# A nanobody against the ribosomal processing protease Prp

The nanobody covers a mostly helical surface of the ribosomal processing cysteine protease Prp from Bacillota, together with a neighbouring strand and nearby loop residues. This surface mixes aromatic and aliphatic side chains with polar and acidic ones.

Target sequence: MIRVEIYRSGDSHKGFEVTGHAGYDDEGRDIVCAAVSILSYTVLNSLEVVAGINSDDIDWSVDEKTGFMKILLQKTCLESNILFKTFETGIKLLLENYSQYISLDYKEV

Starting nanobody: QLQLVESGGGLVQAGGSMRLSCAASRNDGIILMGWHRQAPGKQRELVAKIPWSLTKYADSVKGRFTISRDNTKNTVYLQMNSLKVEDTAVYYCAALDFVTGRTYWGQGTQVTVSS

In silico complex, binder last:
Amino acid sequence: MIRVEIYRSGDSHKGFEVTGHAGYDDEGRDIVCAAVSILSYTVLNSLEVVAGINSDDIDWSVDEKTGFMKILLQKTCLESNILFKTFETGIKLLLENYSQYISLDYKEV
Amino acid sequence: QLQLVESGGGLVQAGGSMRLSCAASRNDGIILMGWHRQAPGKQRELVAKIPWSLTKYADSVKGRFTISRDNTKNTVYLQMNSLKVEDTAVYYCAALDFVTGRTYWGQGTQVTVSS
Repeated sequence: MIRVEIYRSGDSHKGFEVTGHAGYDDEGRDIVCAAVSILSYTVLNSLEVVAGINSDDIDWSVDEKTGFMKILLQKTCLESNILFKTFETGIKLLLENYSQYISLDYKEV
Repeated sequence: QLQLVESGGGLVQAGGSMRLSCAASRNDGIILMGWHRQAPGKQRELVAKIPWSLTKYADSVKGRFTISRDNTKNTVYLQMNSLKVEDTAVYYCAALDFVTGRTYWGQGTQVTVSS
């Protein structure tokens, strides 16, 4: 199961954490893992490339062995909130058809 | 499958510079690339990652090493400056295929820094 945890502080989205594996298909063909991965990496890169946030202000980490990914911003803005809410929307779209492979939770940070 | 080929290793004196290259056999599904290293008797450790335009470095190499990527050639580079004897290791290229969720590794290239 992929576990998604969205970091919030009041009305601001500050990041997210993704852990685990979907188990939808055998290694090499897991479309649920692929969908979460492209969504996660799109948001990570868009913080810099689209939103213009300085890379030094983006706290991120990835561990390919565990499927772990984490993004946390200390200082948010309109653009980062839009990107993180877009991520949340993408996860909710996946939950409509793949809820046995993905969980979504929230953490106040 | 995905094949990664490292080049540019060899022998260099301390304080010198060296550039490693890693070419991927294909581009589809590859977003995160990076470099790891394994010194004799030690575990493989991260050197640098580049998930497209962002970069991250191990603390031990910050300010001395620069990772870069040419997406048109499916190639990632590691520019190593101010080399130290402690940088002696086999350097491995890695790439995450986001479609399979698997990390692919190159064969490794030896970097030896002499005092």

All structures and binding outcomes here are computed predictions, and none comes from an assay. Residues are numbered sequentially along each chain, not by an antibody scheme. Every mutation is made in the binder, on the best version so far, called the working design, and each mutant is compared with that design.

## CDR3 and CDR1 on the helical face

Problem: If you try G101Q in CDR3, what outcome for binding do you anticipate?

Solution: A predicted improvement. Glycine has no steady contact, whereas glutamine rests against target C33 and hydrogen-bonds to target S37. Binder T100 also gains a backbone-to-backbone hydrogen bond with target G28. The longer polar side chain probably helps anchor the loop. G101Q joins the working design.

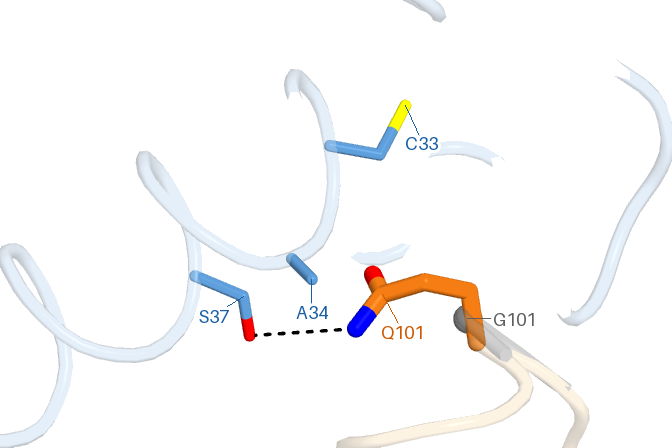
G101Q, with the old side chain in gray, the new one in orange, and target C33, A34 and S37 in blue. Only one of the repeated predictions is pictured each time, with dashes for its possible hydrogen bonds; the description keeps to bonds found in a majority of the models.

Problem: Does I31M in CDR1 help or harm binding?

Solution: Neither, really, in the prediction. Isoleucine touches target Y41. Methionine also reaches target S37 and I38, and binder Q101 picks up target A34. The cost of ordering a flexible side chain may offset the wider contact. I31 stays.

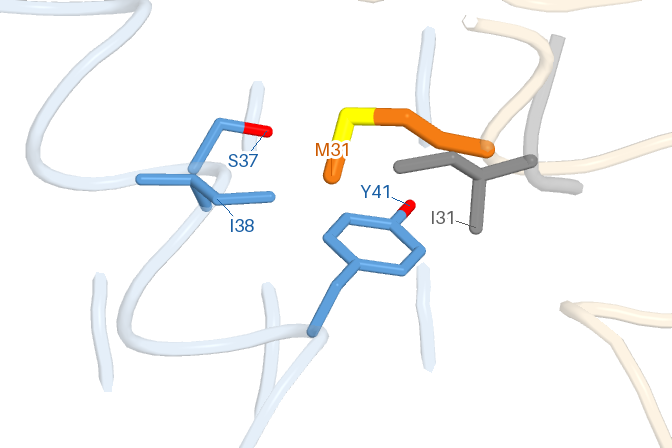
I31M beside target S37, I38 and Y41.

Problem: What is the binding consequence of L96F in CDR3?

Solution: Enhanced binding is predicted. Leucine lies against target Y41, while phenylalanine lies against target E64 instead. A flat ring can cover the nonpolar stem of a glutamate, which may explain the gain. The working design now carries G101Q/L96F.

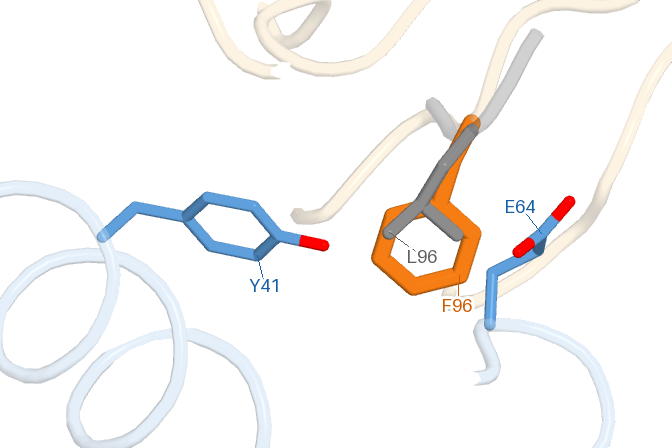
L96F with target Y41 and E64.

Problem: Is binding preserved in the I31L mutant?

Solution: Yes, predicted binding is essentially preserved. Leucine keeps isoleucine's contact with target Y41 and adds target S37 and I38. As with methionine, touching more of this helix brings no clear benefit, and I31 remains.

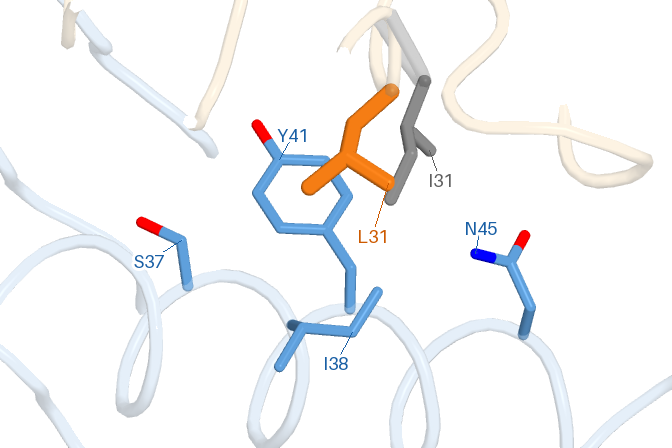
I31L near target S37, I38, Y41 and N45.

## CDR2 across the helix and strand

Problem: How does L54D alter the interaction with the target?

Solution: The modelled interaction is greatly diminished. Leucine nestles among target L44, E48, S55 and W60. The aspartate mutant cannot be placed reliably on the target, so its contacts are unknown. A negative charge probably suits neither the hydrophobic surroundings nor the nearby glutamate. L54 stays.

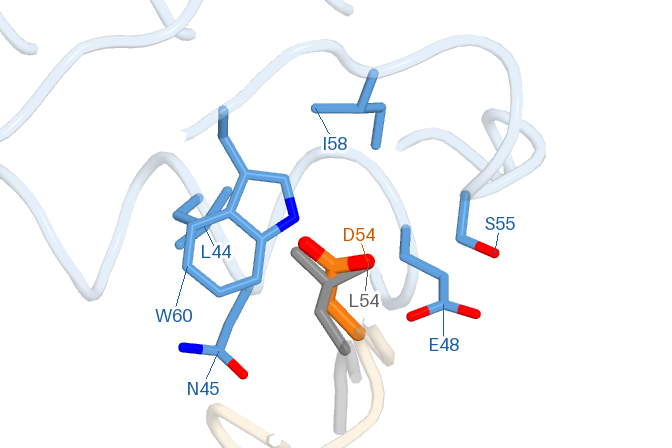
L54D with target L44, E48, S55 and W60.

Problem: What would you anticipate from W52Y?

Solution: An improvement in computed binding. In the working design, tryptophan touches target N45; tyrosine touches both N45 and V49 on that helix. Binder I31 gains target I38, while binder L32 leaves target Y41 and binder S53 loses its backbone hydrogen bond to target N45. The smaller ring may let the loop settle more comfortably. The working design becomes G101Q/L96F/W52Y.

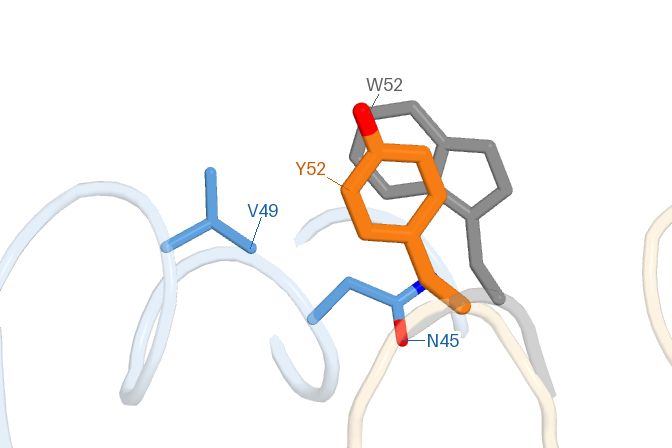
W52Y beside target N45 and V49.

Problem: Put plainly, does K49R help or harm binding?

Solution: It harms predicted binding. Like lysine, arginine touches target V62, hydrogen-bonds to its backbone and forms a salt bridge with target E64. It also meets target W60, and binder L32 regains target Y41. These contacts do not explain the decline. K49 is kept.

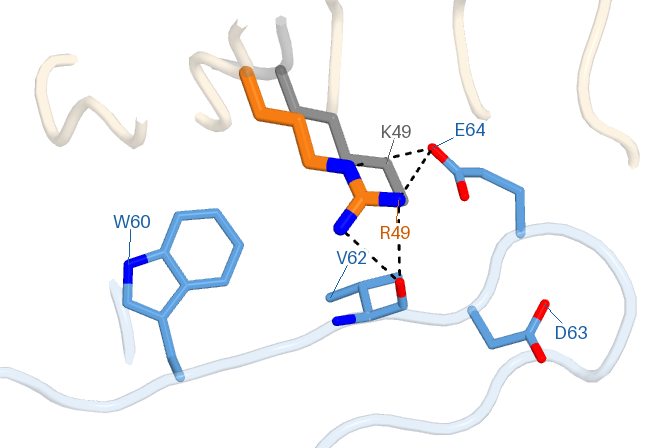
K49R alongside target W60, V62, D63 and E64.

Problem: How would you summarise the effect of S53Y on binding?

Solution: Reduced binding is expected. Serine's hydrogen bond to target E48 gives way to contacts with target N45 and V49, including a backbone hydrogen bond to N45. Binder Y52 loses those same partners, suggesting that the adjacent tyrosines compete for one patch. Binder I31 also loses target I38, while binder L32 gains target Y41. S53 stays.

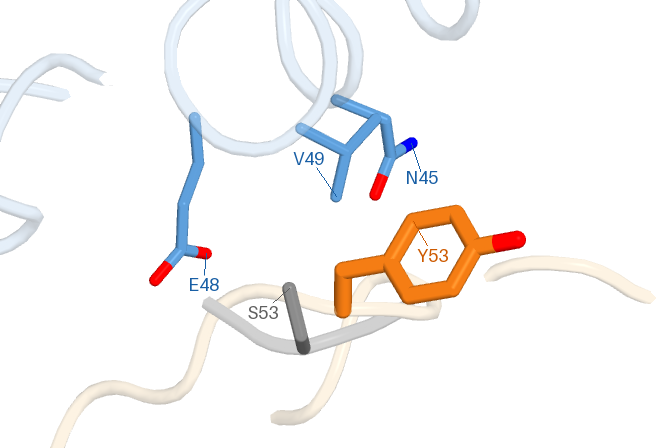
S53Y with target N45, E48 and V49.

## The CDR3 and CDR1 side of the interface

Problem: Does the F98W mutant preserve binding?

Solution: Yes, essentially, as modelled. Both rings sit against target A34 and I38, although binder I31 loses touch with target I38. This CDR3 position seems to accommodate a larger aromatic group without profiting from it. F98 is retained.

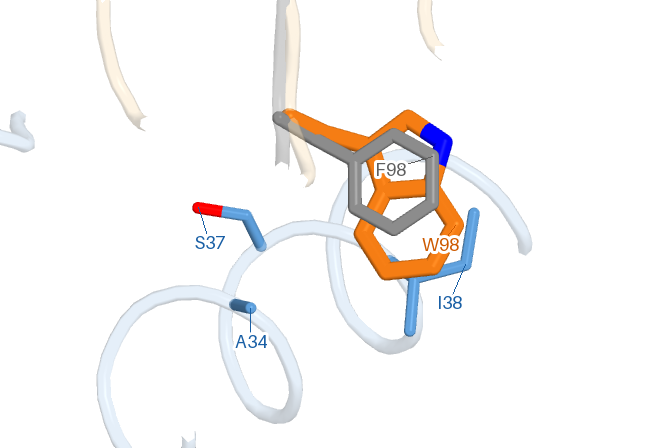
F98W near target A34, S37 and I38.

Problem: What does L32Y in CDR1 do to the interaction?

Solution: It sharply diminishes the predicted interaction. Leucine only grazes target Y41, V62 and E64. Tyrosine presses against target E64, and binder K49 loses its packing against target V62. The bulkier residue may crowd the lysine's site, so even a lightly engaged position can have little room to spare. L32 stays.

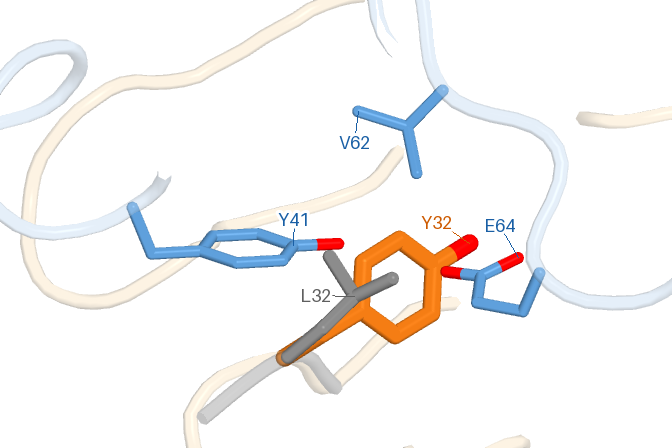
L32Y with target Y41, V62 and E64.

Problem: If you try T100Y in CDR3, what do you expect for binding?

Solution: A predicted decline. The backbone hydrogen bond with target G28 persists, and the ring adds contact with target G28 and R29. No lost contact accounts for the result, and the working design keeps T100.

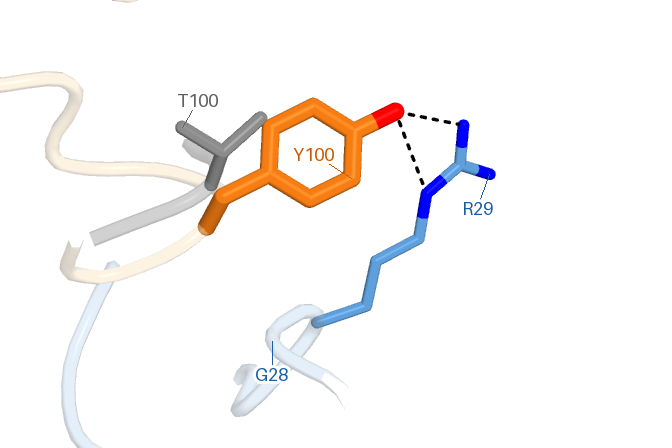
T100Y beside target G28 and R29.

## Around target Y41, E48 and E64

Problem: Is L54M a help or a harm to binding?

Solution: A harm, by prediction. Methionine keeps leucine's neighbours, target L44, E48, S55 and W60, and adds target I58, while binder K49 gains target W60. However, the backbone hydrogen bond from position 54 to target E48 disappears. The longer, unbranched chain may seat the loop less well. L54 remains.

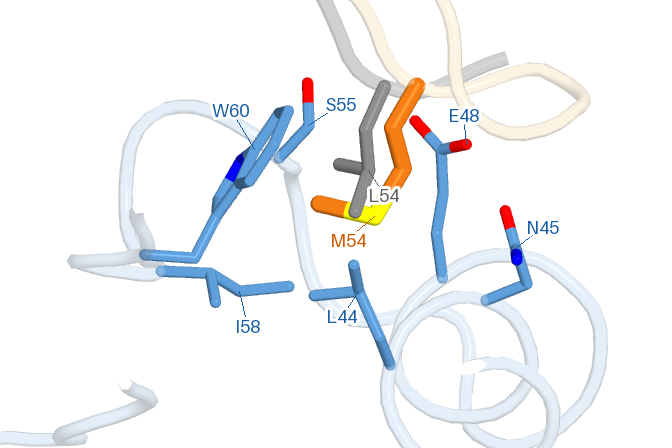
L54M among target L44, E48, S55, I58 and W60.

Problem: What consequence does I31T have for binding?

Solution: Computed binding is about unaltered. Threonine holds on to target Y41 but gives up target I38, and binder L32 gains target Y41. A smaller, more polar residue appears adequate here, but I31 stays.

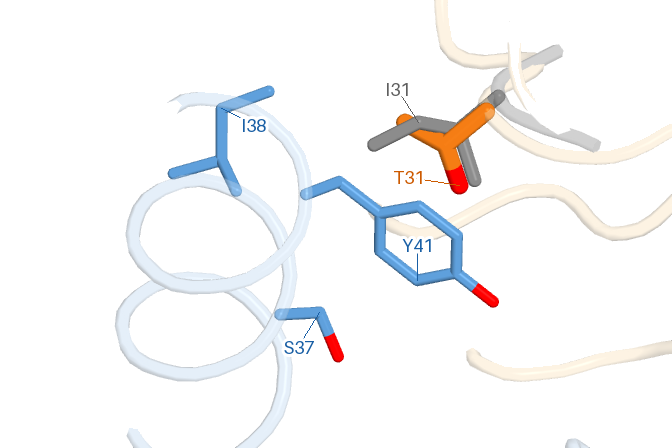
I31T with target S37, I38 and Y41.

Problem: Is binding maintained with S53G?

Solution: No, it is predicted to fall. Serine hydrogen-bonds to target E48, which glycine merely brushes; binder K49 meanwhile gains target W60. Removing the side chain sacrifices a polar contact and may also loosen CDR2. S53 is kept.

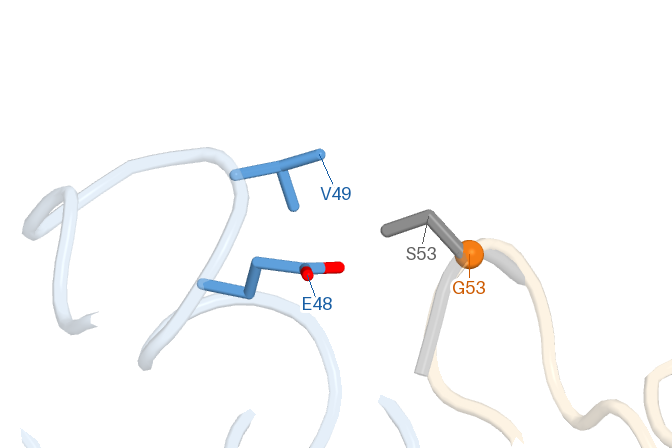
S53G near target E48 and V49.

Problem: How does L54F change the interaction?

Solution: The computed interaction is much diminished. Phenylalanine touches all of leucine's partners plus target I58, but lacks the backbone hydrogen bond to target E48. Binder I31 also loses target I38. The rigid ring is probably too bulky to fit without shifting the binder. L54 stays.

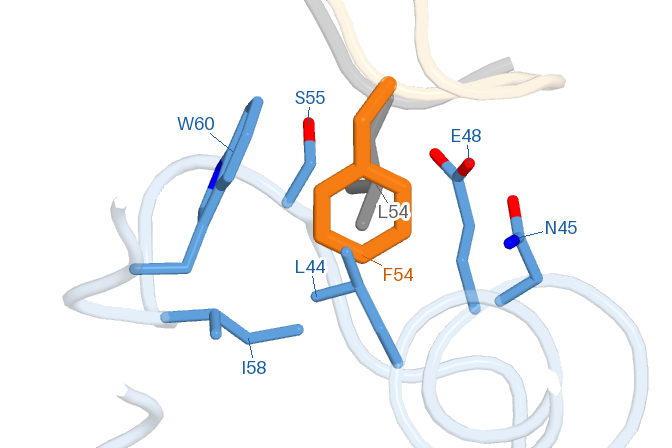
L54F among target L44, E48, S55, I58 and W60.

Problem: What outcome do you anticipate for F96R?

Solution: A large decline in predicted binding. Arginine still lies against target E64 and adds hydrogen bonds to the backbone of target E64 and K65. Binder H36 gains a hydrogen bond to target E64, and binder L32 meets target Y41. Binder K49 shifts its packing from target V62 to W60, and binder I31 loses target I38. The new bonds may not repay the cost of stripping water from a charged group. F96 remains.

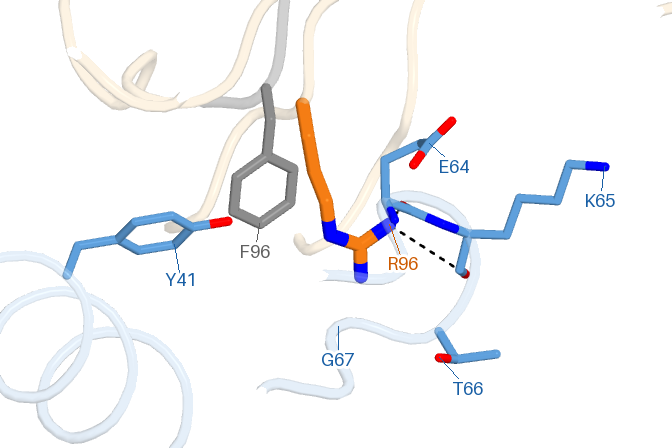
F96R with target Y41, E64 and K65.

Problem: Does S53N help binding or harm it?

Solution: Neither, really, as modelled. Asparagine loses serine's hydrogen bond to target E48 and only skims target E48 and V49. That bond therefore seems dispensable. Taken with glycine and tyrosine, this suggests that having a modest side chain matters more. S53 stays.

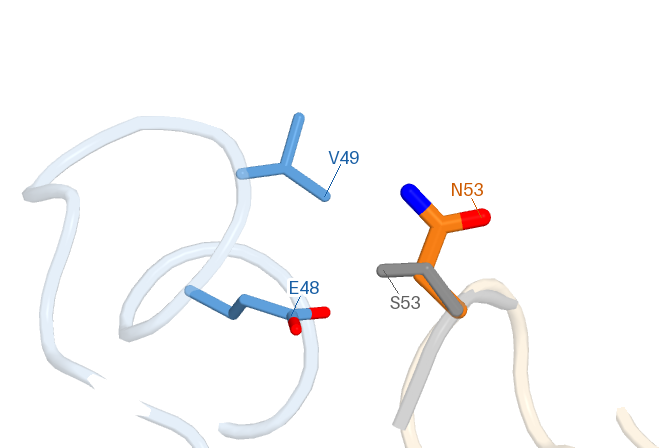
S53N beside target E48 and V49.

Problem: How would you sum up binding for the I31P mutant?

Solution: Greatly reduced binding is predicted. Isoleucine touches target I38 and Y41, while proline makes no lasting contact. Binder L32 and F96 now meet target Y41, and binder F98 loses target A34 while gaining a backbone hydrogen bond to target S37. Since methionine, leucine and threonine are tolerated, proline's constrained backbone is the likely cause. I31 is retained.

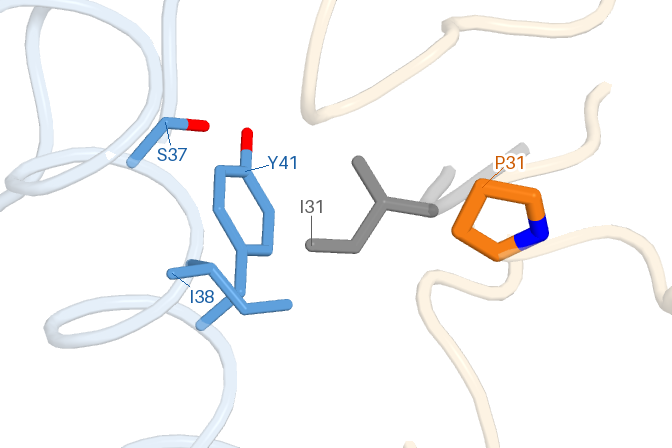
I31P near target S37, I38 and Y41.

Problem: Is binding to the target preserved with L54N?

Solution: No, predicted binding is far weaker. Asparagine keeps the backbone hydrogen bond to target E48, still touches target E48 and W60, and adds a hydrogen bond to the backbone of target L44. Yet it loses leucine's packing against target L44 and S55, and binder I31 loses target I38. A polar group of similar size apparently cannot replace the hydrophobic fit. L54 stays.

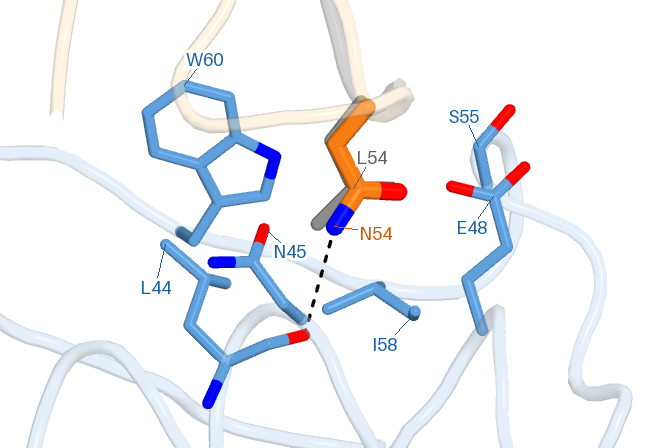
L54N with target L44, E48, S55 and W60.

## The whole interface

The best design of the series carries W52Y/L96F/G101Q. It is predicted to bind far better than the starting nanobody, with moderate confidence in the modelled interface.

Final sequence: QLQLVESGGGLVQAGGSMRLSCAASRNDGIILMGWHRQAPGKQRELVAKIPYSLTKYADSVKGRFTISRDNTKNTVYLQMNSLKVEDTAVYYCAAFDFVTQRTYWGQGTQVTVSS

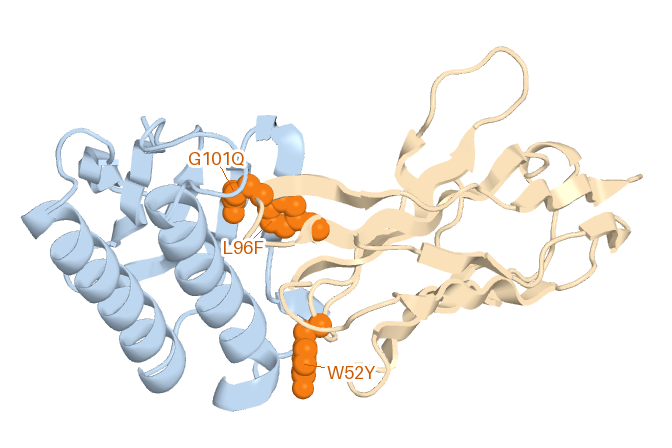
The final complex, with the target in pale blue, the binder in pale orange and the W52Y/L96F/G101Q side chains as orange spheres.

In CDR2, the predictions favor leucine at 54, set among target L44, E48, S55 and W60; methionine does worse, and aspartate, asparagine and phenylalanine far worse. They prefer tyrosine to tryptophan at 52, a small polar residue at 53, and lysine to arginine at 49, facing target V62 and E64. Binder P51 and K56 both touch target W60, but neither is varied.

In CDR3, they favor phenylalanine at 96 against target E64 and glutamine at 101 reaching target C33 and S37. Either phenylalanine or tryptophan serves at 98. In CDR1, position 31 accepts several side chains that keep contact with target Y41.

The predictions also argue against proline at 31, arginine at 96, glycine at 53, and tyrosine at 32, 53 or 100. Overall, they favor side chains whose size and polarity match their site over those that simply touch more of the target.